A surface crowded with carboxylates poses two problems for a binder: it must cover the nonpolar side chains among them, and it must avoid burying the acids without partners. This site on a YecA family protein from Nitrincola was such a surface, a largely helical patch of tyrosine, methionine and leucine bordered by glutamates and aspartates. All structures and binding outcomes described here were computed, not measured.

Target sequence: MTAEKTLPDLPDFDAIADLMISEGVLTLSPAELHGLMAGQLSAGARFDTDTLLRVLCELMNVDQLVQDEGKLLFASLYHITLAQLLDEDLGFRLLLPDDEQEISQRVDALSSWCSGFLAGFGMYLGEQPMSDALKEGLQDFAEIAQVSTDPDELDDEDESGLLELQEYVRMAALYIFAECNPDVDPDPADKRKQLH

Starting minibinder sequence: SFLERIRGMSMEEAFEELERAIREGRPPSAEEMDEFLREIRRRLSDPELRREQRRLTKRSLEIFLESRREEIRRLLR

Here is the predicted structure of the unmutated complex.
């Protein structure tokens, strides 16, 4: 329950959304972006800042990012995501809309997150064999990515199901990361401390 | 020294030694406490201990996913 004091929090969902709109990014949501980053990192990708920004421009379908503070925010999101995936107390969090948003929007965001994860994971997956548990997790993400909601069919009991699904996705992402990065020994002093 | 005593102890034994010293009226000095905390931090950074912790965490995650998978799939129908 208590937030981990040394583990940085994700940037605000709306702040990322506003930044993406201001940079002309209209077809990619913050949830999908975070899923892409988590998927790439889980597959083993480790970009320096220049490479990251170039990859982001390609993913966002823009020629360049203009705002220096925006570039810092995207780079921070990437490094925070890696730090959270490496956290020994399972501090990884999904970048999703606030719990006060409409449930259909939150379901769509989770679906987009899973779609992004699969795309990012697939871009950088090597030829290593995958365990049955890893394959099952990826299949579950693929099914979640295909969920479409009818707002007329959602009710209060769907809130509990969504929260369970969010927790399942979070834990599955941690498992996939751990399985695909078995001997990653983060720099004990630097990777465990977030310098901001 | 205090640091030399705990180097041969497991993590649990080191905390038991600290608790025993306090109970016996021999609390560590501020310097000794700083040394203790640095040693604990070093052990948590030990690659072999971290590998074992990651392995157990991965197994726990696997068990969690297995126990929830059927219900999650029912929710998606």

The 77-residue binder initially engaged through helix 4. Its Leu61, Phe64, Leu65 and Ile72 lay along a target strip that included Leu165, Tyr168, Met171 and Tyr175, while its Arg50, Lys58, Arg69 and Arg73 paired with surrounding acids. Each design was made from, and compared with, the best one so far, called the template.

Once R54P/E62M/L75E was in place, the binder was predicted to bind far more loosely. No reliable pose emerged. Proline may have distorted helix 4, and Glu75 put a charge where leucine had rested on target Gly161, but neither effect could be separated from replacing Glu62, which had lain against target Ala133 and Tyr175.

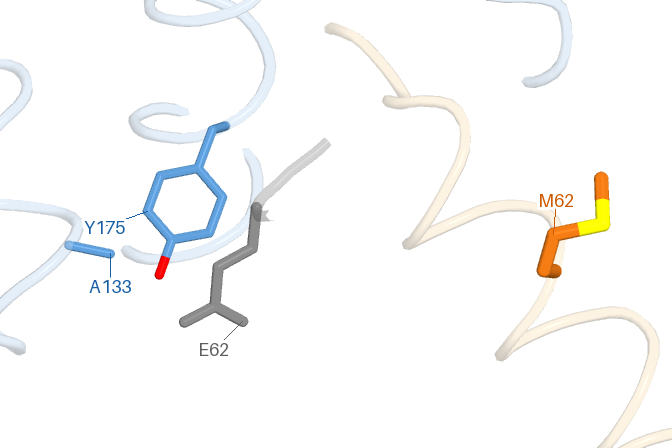
E62M laid onto the earlier pose, with the old side chain gray, the new one orange, and target Ala133 and Tyr175 blue. In every panel, a dashed line is a polar contact in that particular model; only those that persist from model to model count as bonds in the text.

The R50V/R54F/K58W design's modeled binding fell far short of the template's. It could not be placed with confidence. Three positive charges had left helix 4, including those bridging Arg50 to target Asp185 and Lys58 to target Glu179, a plausible penalty against so acidic a surface.

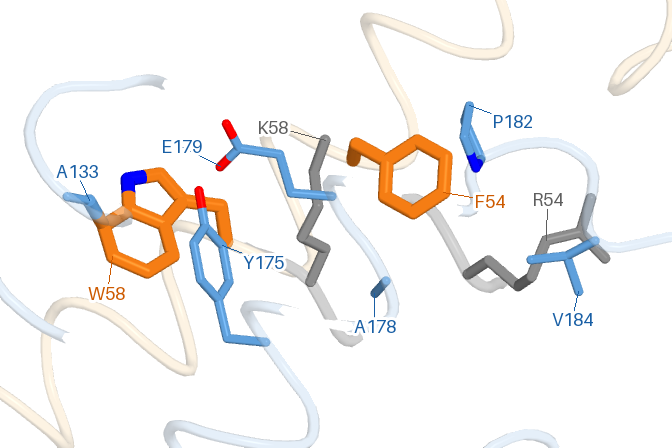
K58W and R54F with target Tyr175, Glu179, Pro182 and Val184.

Following R73K, the computed complex was about equally stable, and the template was kept. Arginine had paired with target Glu136 and Asp140, whereas lysine paired with Asp140 and Glu143, and binder Arg69 took over the bridge to Glu136. This acidic cluster apparently accepted either cation.

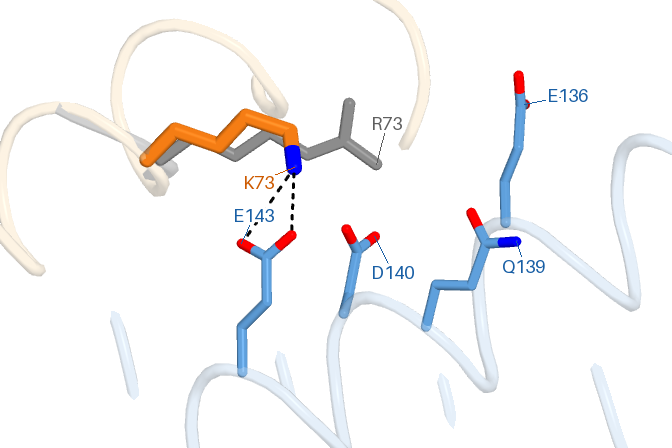
R73K with target Glu136, Gln139, Asp140 and Glu143.

Predicted affinity for S45Q/E62L/R69Y dropped sharply. Binder Arg69 had formed a salt bridge with target Asp140 and a hydrogen bond to target Tyr168. Tyrosine could not supply that charge, although with three substitutions and no dependable pose the cause remained uncertain.

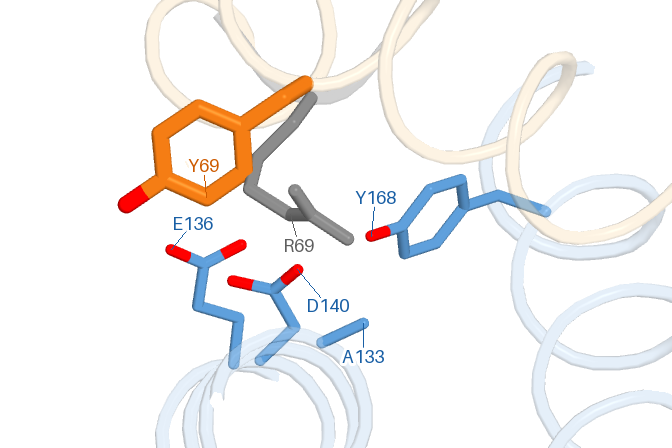
R69Y with target Ala133, Glu136, Asp140 and Tyr168.

When R51E was modeled, the complex was greatly stabilized, and this design became the template. Neither residue at this helix 4 position touched the target consistently. Helix 3, however, joined the interface, setting Ala30 against target Glu167 and Met33 against target Met171, with Asp34 also near Glu167. The charge reversal may have altered how the binder's helices sat together, but no direct contact explained it.

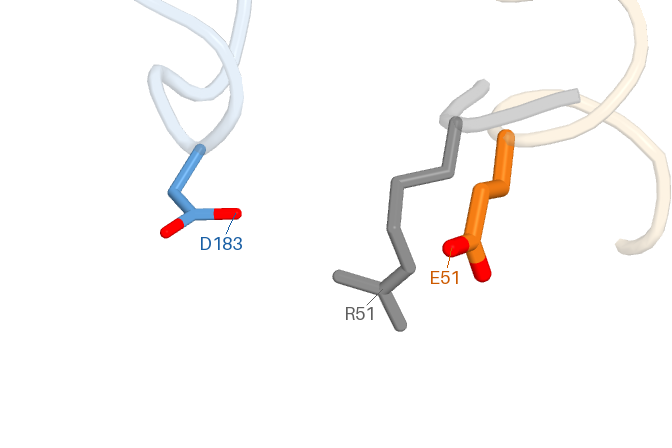
R51E with target Asp183.

The A14L/S45A/L49A design was expected to bind much less strongly. None of these positions, in helix 2 and a loop, held a lasting target contact before or after, yet the new contacts of binder Ala30, Met33 and Asp34 vanished. An indirect effect on the binder's fold seemed likely.

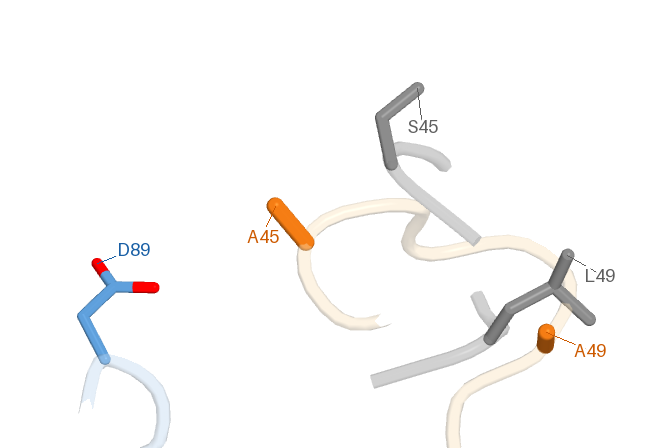
S45A and L49A with target Asp89, the old binder laid onto the new pose.

With R50V/L61F/I72D introduced, the binder was predicted to hold the target far more loosely. No trustworthy pose remained. Arg50 had paired with target Glu88, Leu61 had fitted against target Met171, Leu174 and Tyr175, and Ile72 had covered target Glu164, Leu165 and Tyr168. Aspartate seemed especially ill suited to that partly nonpolar, partly acidic spot, though any of the three could have contributed.

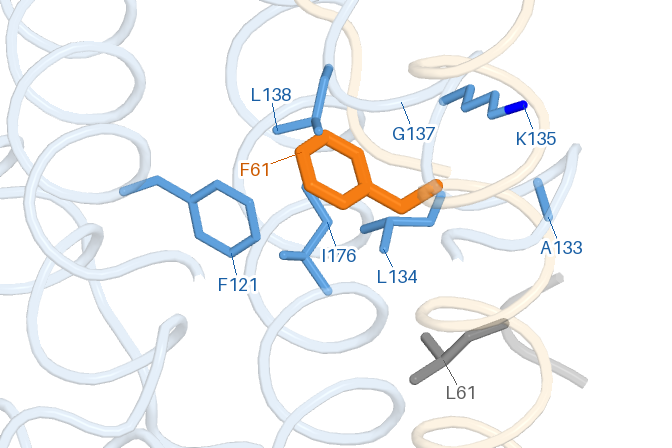
L61F laid onto the earlier pose, with target residues including Phe121, Leu134 and Ile176.

In the calculation, D34E/K58P/L75F underperformed the template by a wide margin. Its placement was unresolved. Proline removed the lysine that had bridged to target Glu179 and put a helix breaker within helix 4, making it the likeliest, though unproven, cause.

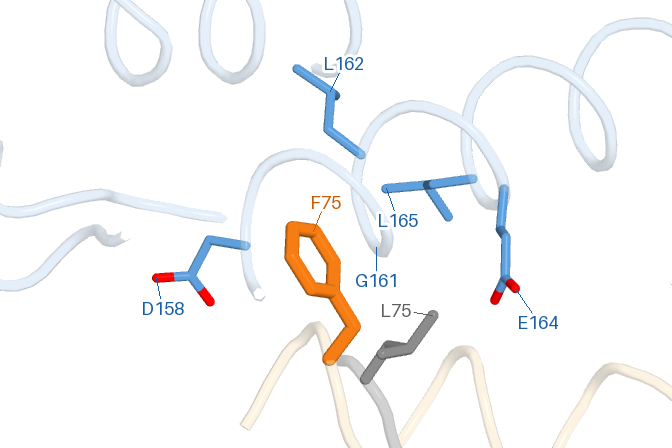
L75F with target Asp158, Gly161, Leu162, Glu164 and Leu165.

After R41Y, the modeled complex was far less stable. From helix 3, Arg41 had formed salt bridges with Glu88 and Asp89 in a target loop and a hydrogen bond to the Glu88 backbone. Tyrosine kept none of these, the binder shifted, and its Ala30 and Met33 lost their contacts. The arginine appeared to anchor the whole helix.

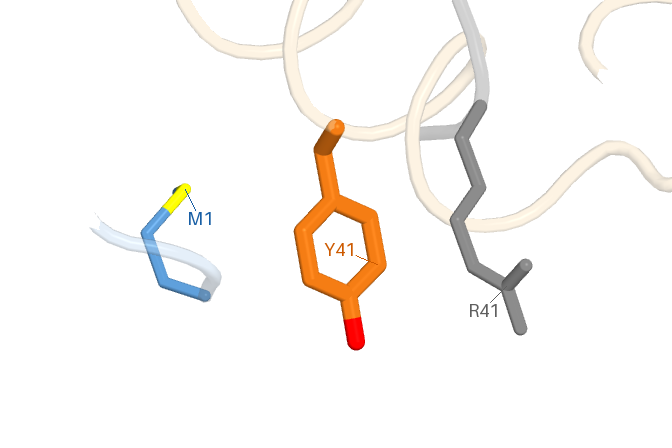
R41Y with target Met1, the old binder laid onto the new pose.

Predicted affinity for M33A fell steeply. Alanine still touched target Met171, but presumably covered less of it than the long, flexible methionine had. Binder Arg50 also left target Pro186, and binder Arg54 lost hydrogen bonds to the target backbone at Asn181 and Pro182.

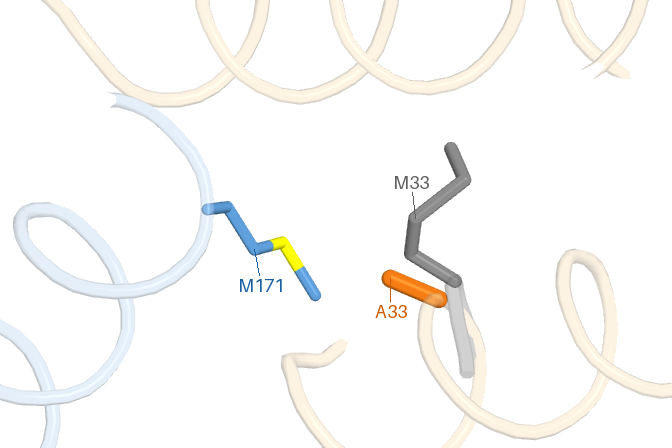
M33A with target Met171.

When D34R was modeled, the complex was essentially unaffected, and the substitution was not retained. Asp34 had paired with target Arg170 while lying near target Glu167; arginine paired with Glu167 while lying near Arg170. It also contacted target Met171 as binder Met33 withdrew, so the exchanges seemed to cancel.

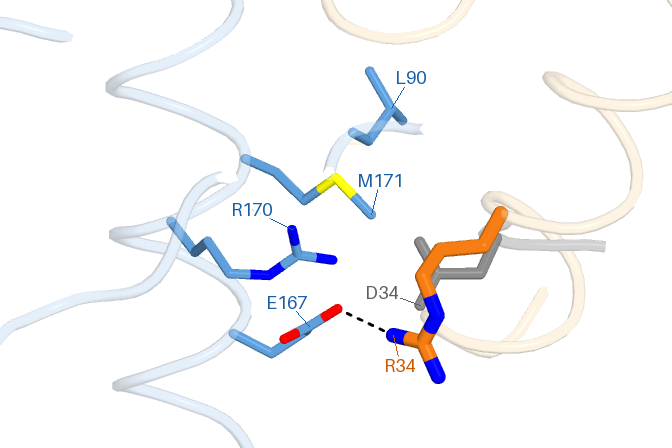
D34R with target Leu90, Glu167, Arg170 and Met171.

The L65F design probably bound much less strongly, according to the prediction. Leu65, central to helix 4, had nestled among target Tyr168, Met171, Ala172 and Tyr175. Phenylalanine lost Met171 and reached target Ala133 and Gly137, while binder Arg50 and Arg54 lost contacts. The larger ring may have changed how the helix was seated.

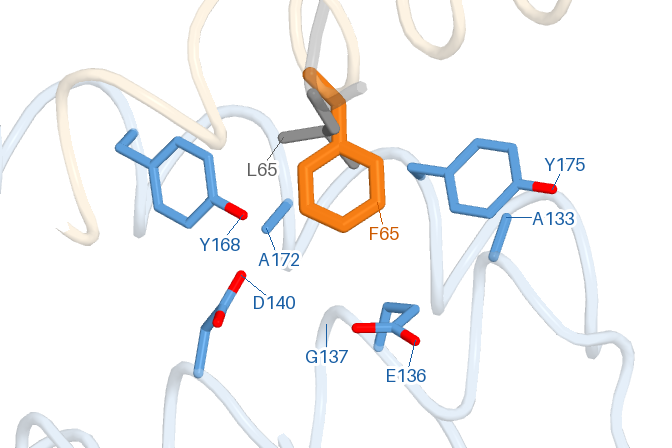
L65F with target Ala133, Gly137, Tyr168, Ala172 and Tyr175.

Once A21E/A30P/K58A was made, computed binding was far looser. Position 21 stayed off the interface and Pro30 still met target Glu167, but Ala58 gave up lysine's contacts with target Ala178 and Glu179. Binder Arg41 also lost its hydrogen bond to target Glu88, so the cost may have been shared.

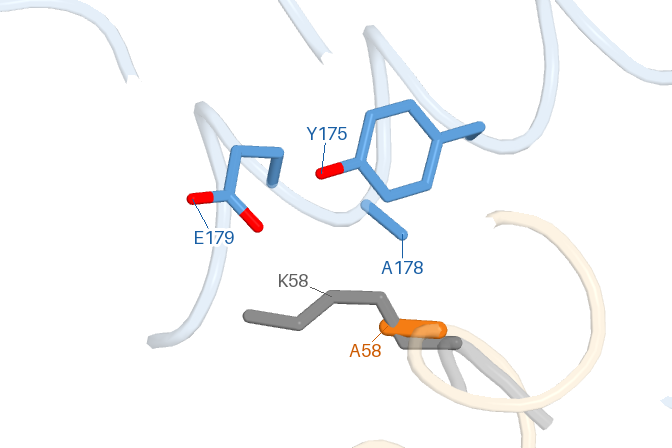
K58A with target Tyr175, Ala178 and Glu179.

The S45A/Q53R/F64Y design's predicted binding outperformed the template's, and all three substitutions were carried forward. Gln53 had only grazed target Glu88, whereas arginine formed a salt bridge with it. Tyr64 preserved phenylalanine's packing against target Tyr168 and Met171, and Ala45 made no lasting contact. The backbone of binder Leu65 also gained a hydrogen bond to Tyr168. The new ion pair was a plausible explanation, but it was not isolated.

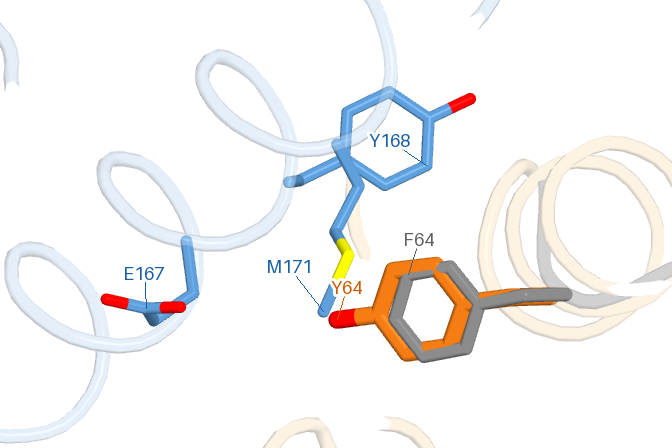
F64Y with target Glu167, Tyr168 and Met171.

Following R53Q/E62M/L75F, the complex was predicted to be about as stable, leaving the template unchanged. The bridge to target Glu88 disappeared and position 62 lost target Tyr175, but Phe75 spread beyond target Gly161 onto Asp158, Leu162 and Leu165. Broader packing may have offset the losses.

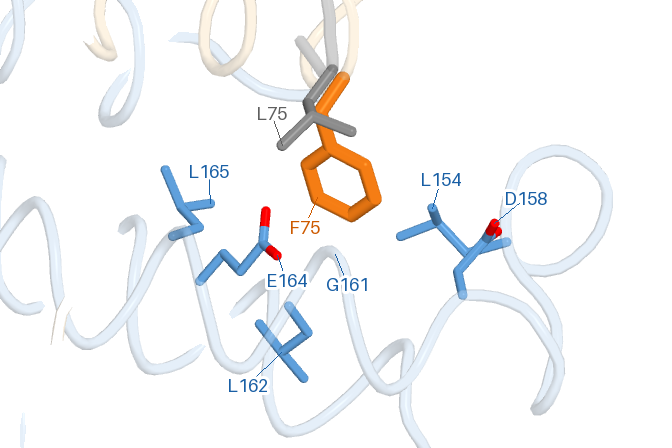
L75F with target Leu154, Asp158, Gly161, Leu162 and Leu165.

Predicted affinity for R7E/M11L/K58I stayed about the same, and the template stood. Positions 7 and 11 lay outside the interface. Ile58 lacked the salt bridge to target Glu179 but still rested on target Tyr175 and Ala178, while binder Arg54 and Glu62 gained hydrogen bonds. Charge at position 58 thus seemed dispensable in this setting.

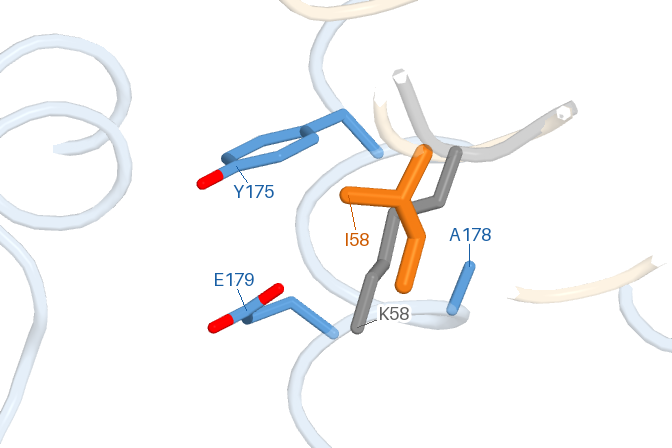
K58I with target Tyr175, Ala178 and Glu179.

When K58A was modeled alone, the complex was destabilized. Alanine merely brushed target Tyr175 and Glu179, losing both the packing and the salt bridge. Set beside the isoleucine result, this suggested that lysine's hydrocarbon stem supplied much of its value.

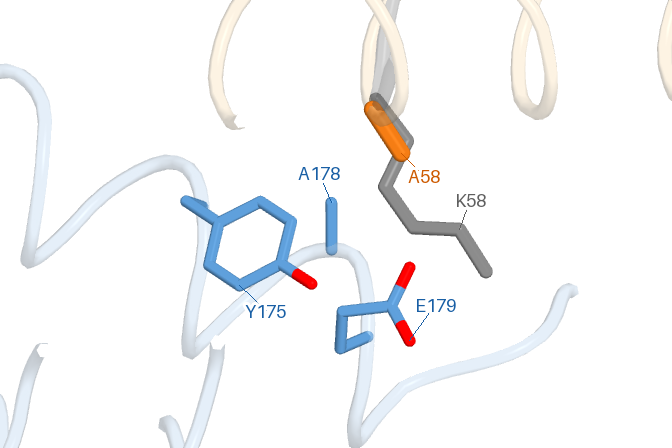
K58A beside target Tyr175, Ala178 and Glu179.

The R41K/L65E/R73M design was expected to bind far less strongly. It yielded no credible pose. Glu65 put a carboxylate where leucine had occupied the nonpolar center, Met73 could not pair with target Glu136 and Glu143, and Lys41 offered fewer hydrogen bond donors to the target's acidic loop. Their separate costs were unknown.

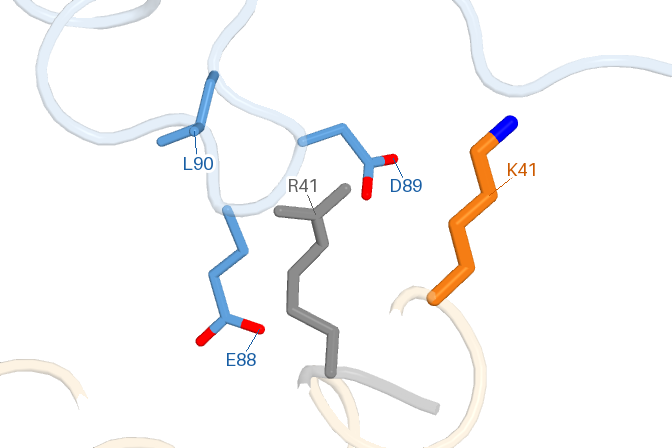
R41K laid onto the earlier pose, with target Glu88, Asp89 and Leu90.

The best design overall was S45A/R51E/Q53R/F64Y, which had a confidently modeled interface and was predicted to bind far better than the starting binder.

Its sequence: SFLERIRGMSMEEAFEELERAIREGRPPSAEEMDEFLREIRRRLADPELREERRRLTKRSLEIYLESRREEIRRLLR

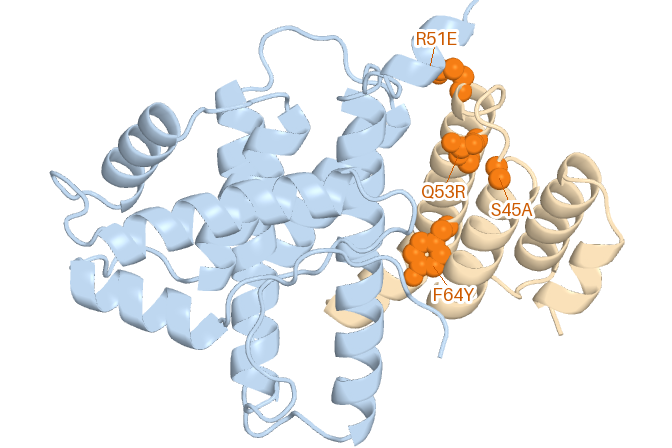
The final complex, with the target pale blue, the binder pale orange and the substituted side chains as orange spheres.

The predictions favored a nonpolar face on helix 4, with binder Leu61, Leu65, Ile72 and an aromatic residue at 64 covering the target strip from Leu165 to Tyr175. Leucine suited position 65 much better than phenylalanine, and position 58 appeared to need enough bulk to reach target Ala178, as lysine and isoleucine did. On helix 3, they favored methionine at 33 against target Met171 and arginine at 41 against target Glu88 and Asp89.

Around this core, the favored design placed cations at 53, 69 and 73 opposite target acids, with lysine serving as well as arginine at 73. Position 34 tolerated either charge, and position 51 favored glutamate despite lacking a steady contact. The predictions argued against trimming 33 or 58 to alanine and against tyrosine at 41. Less certainly, since the evidence came from combined substitutions, they also disfavored prolines in helix 4, acids on its nonpolar face, and disturbing noncontacting residues such as binder Ala14 and Leu49.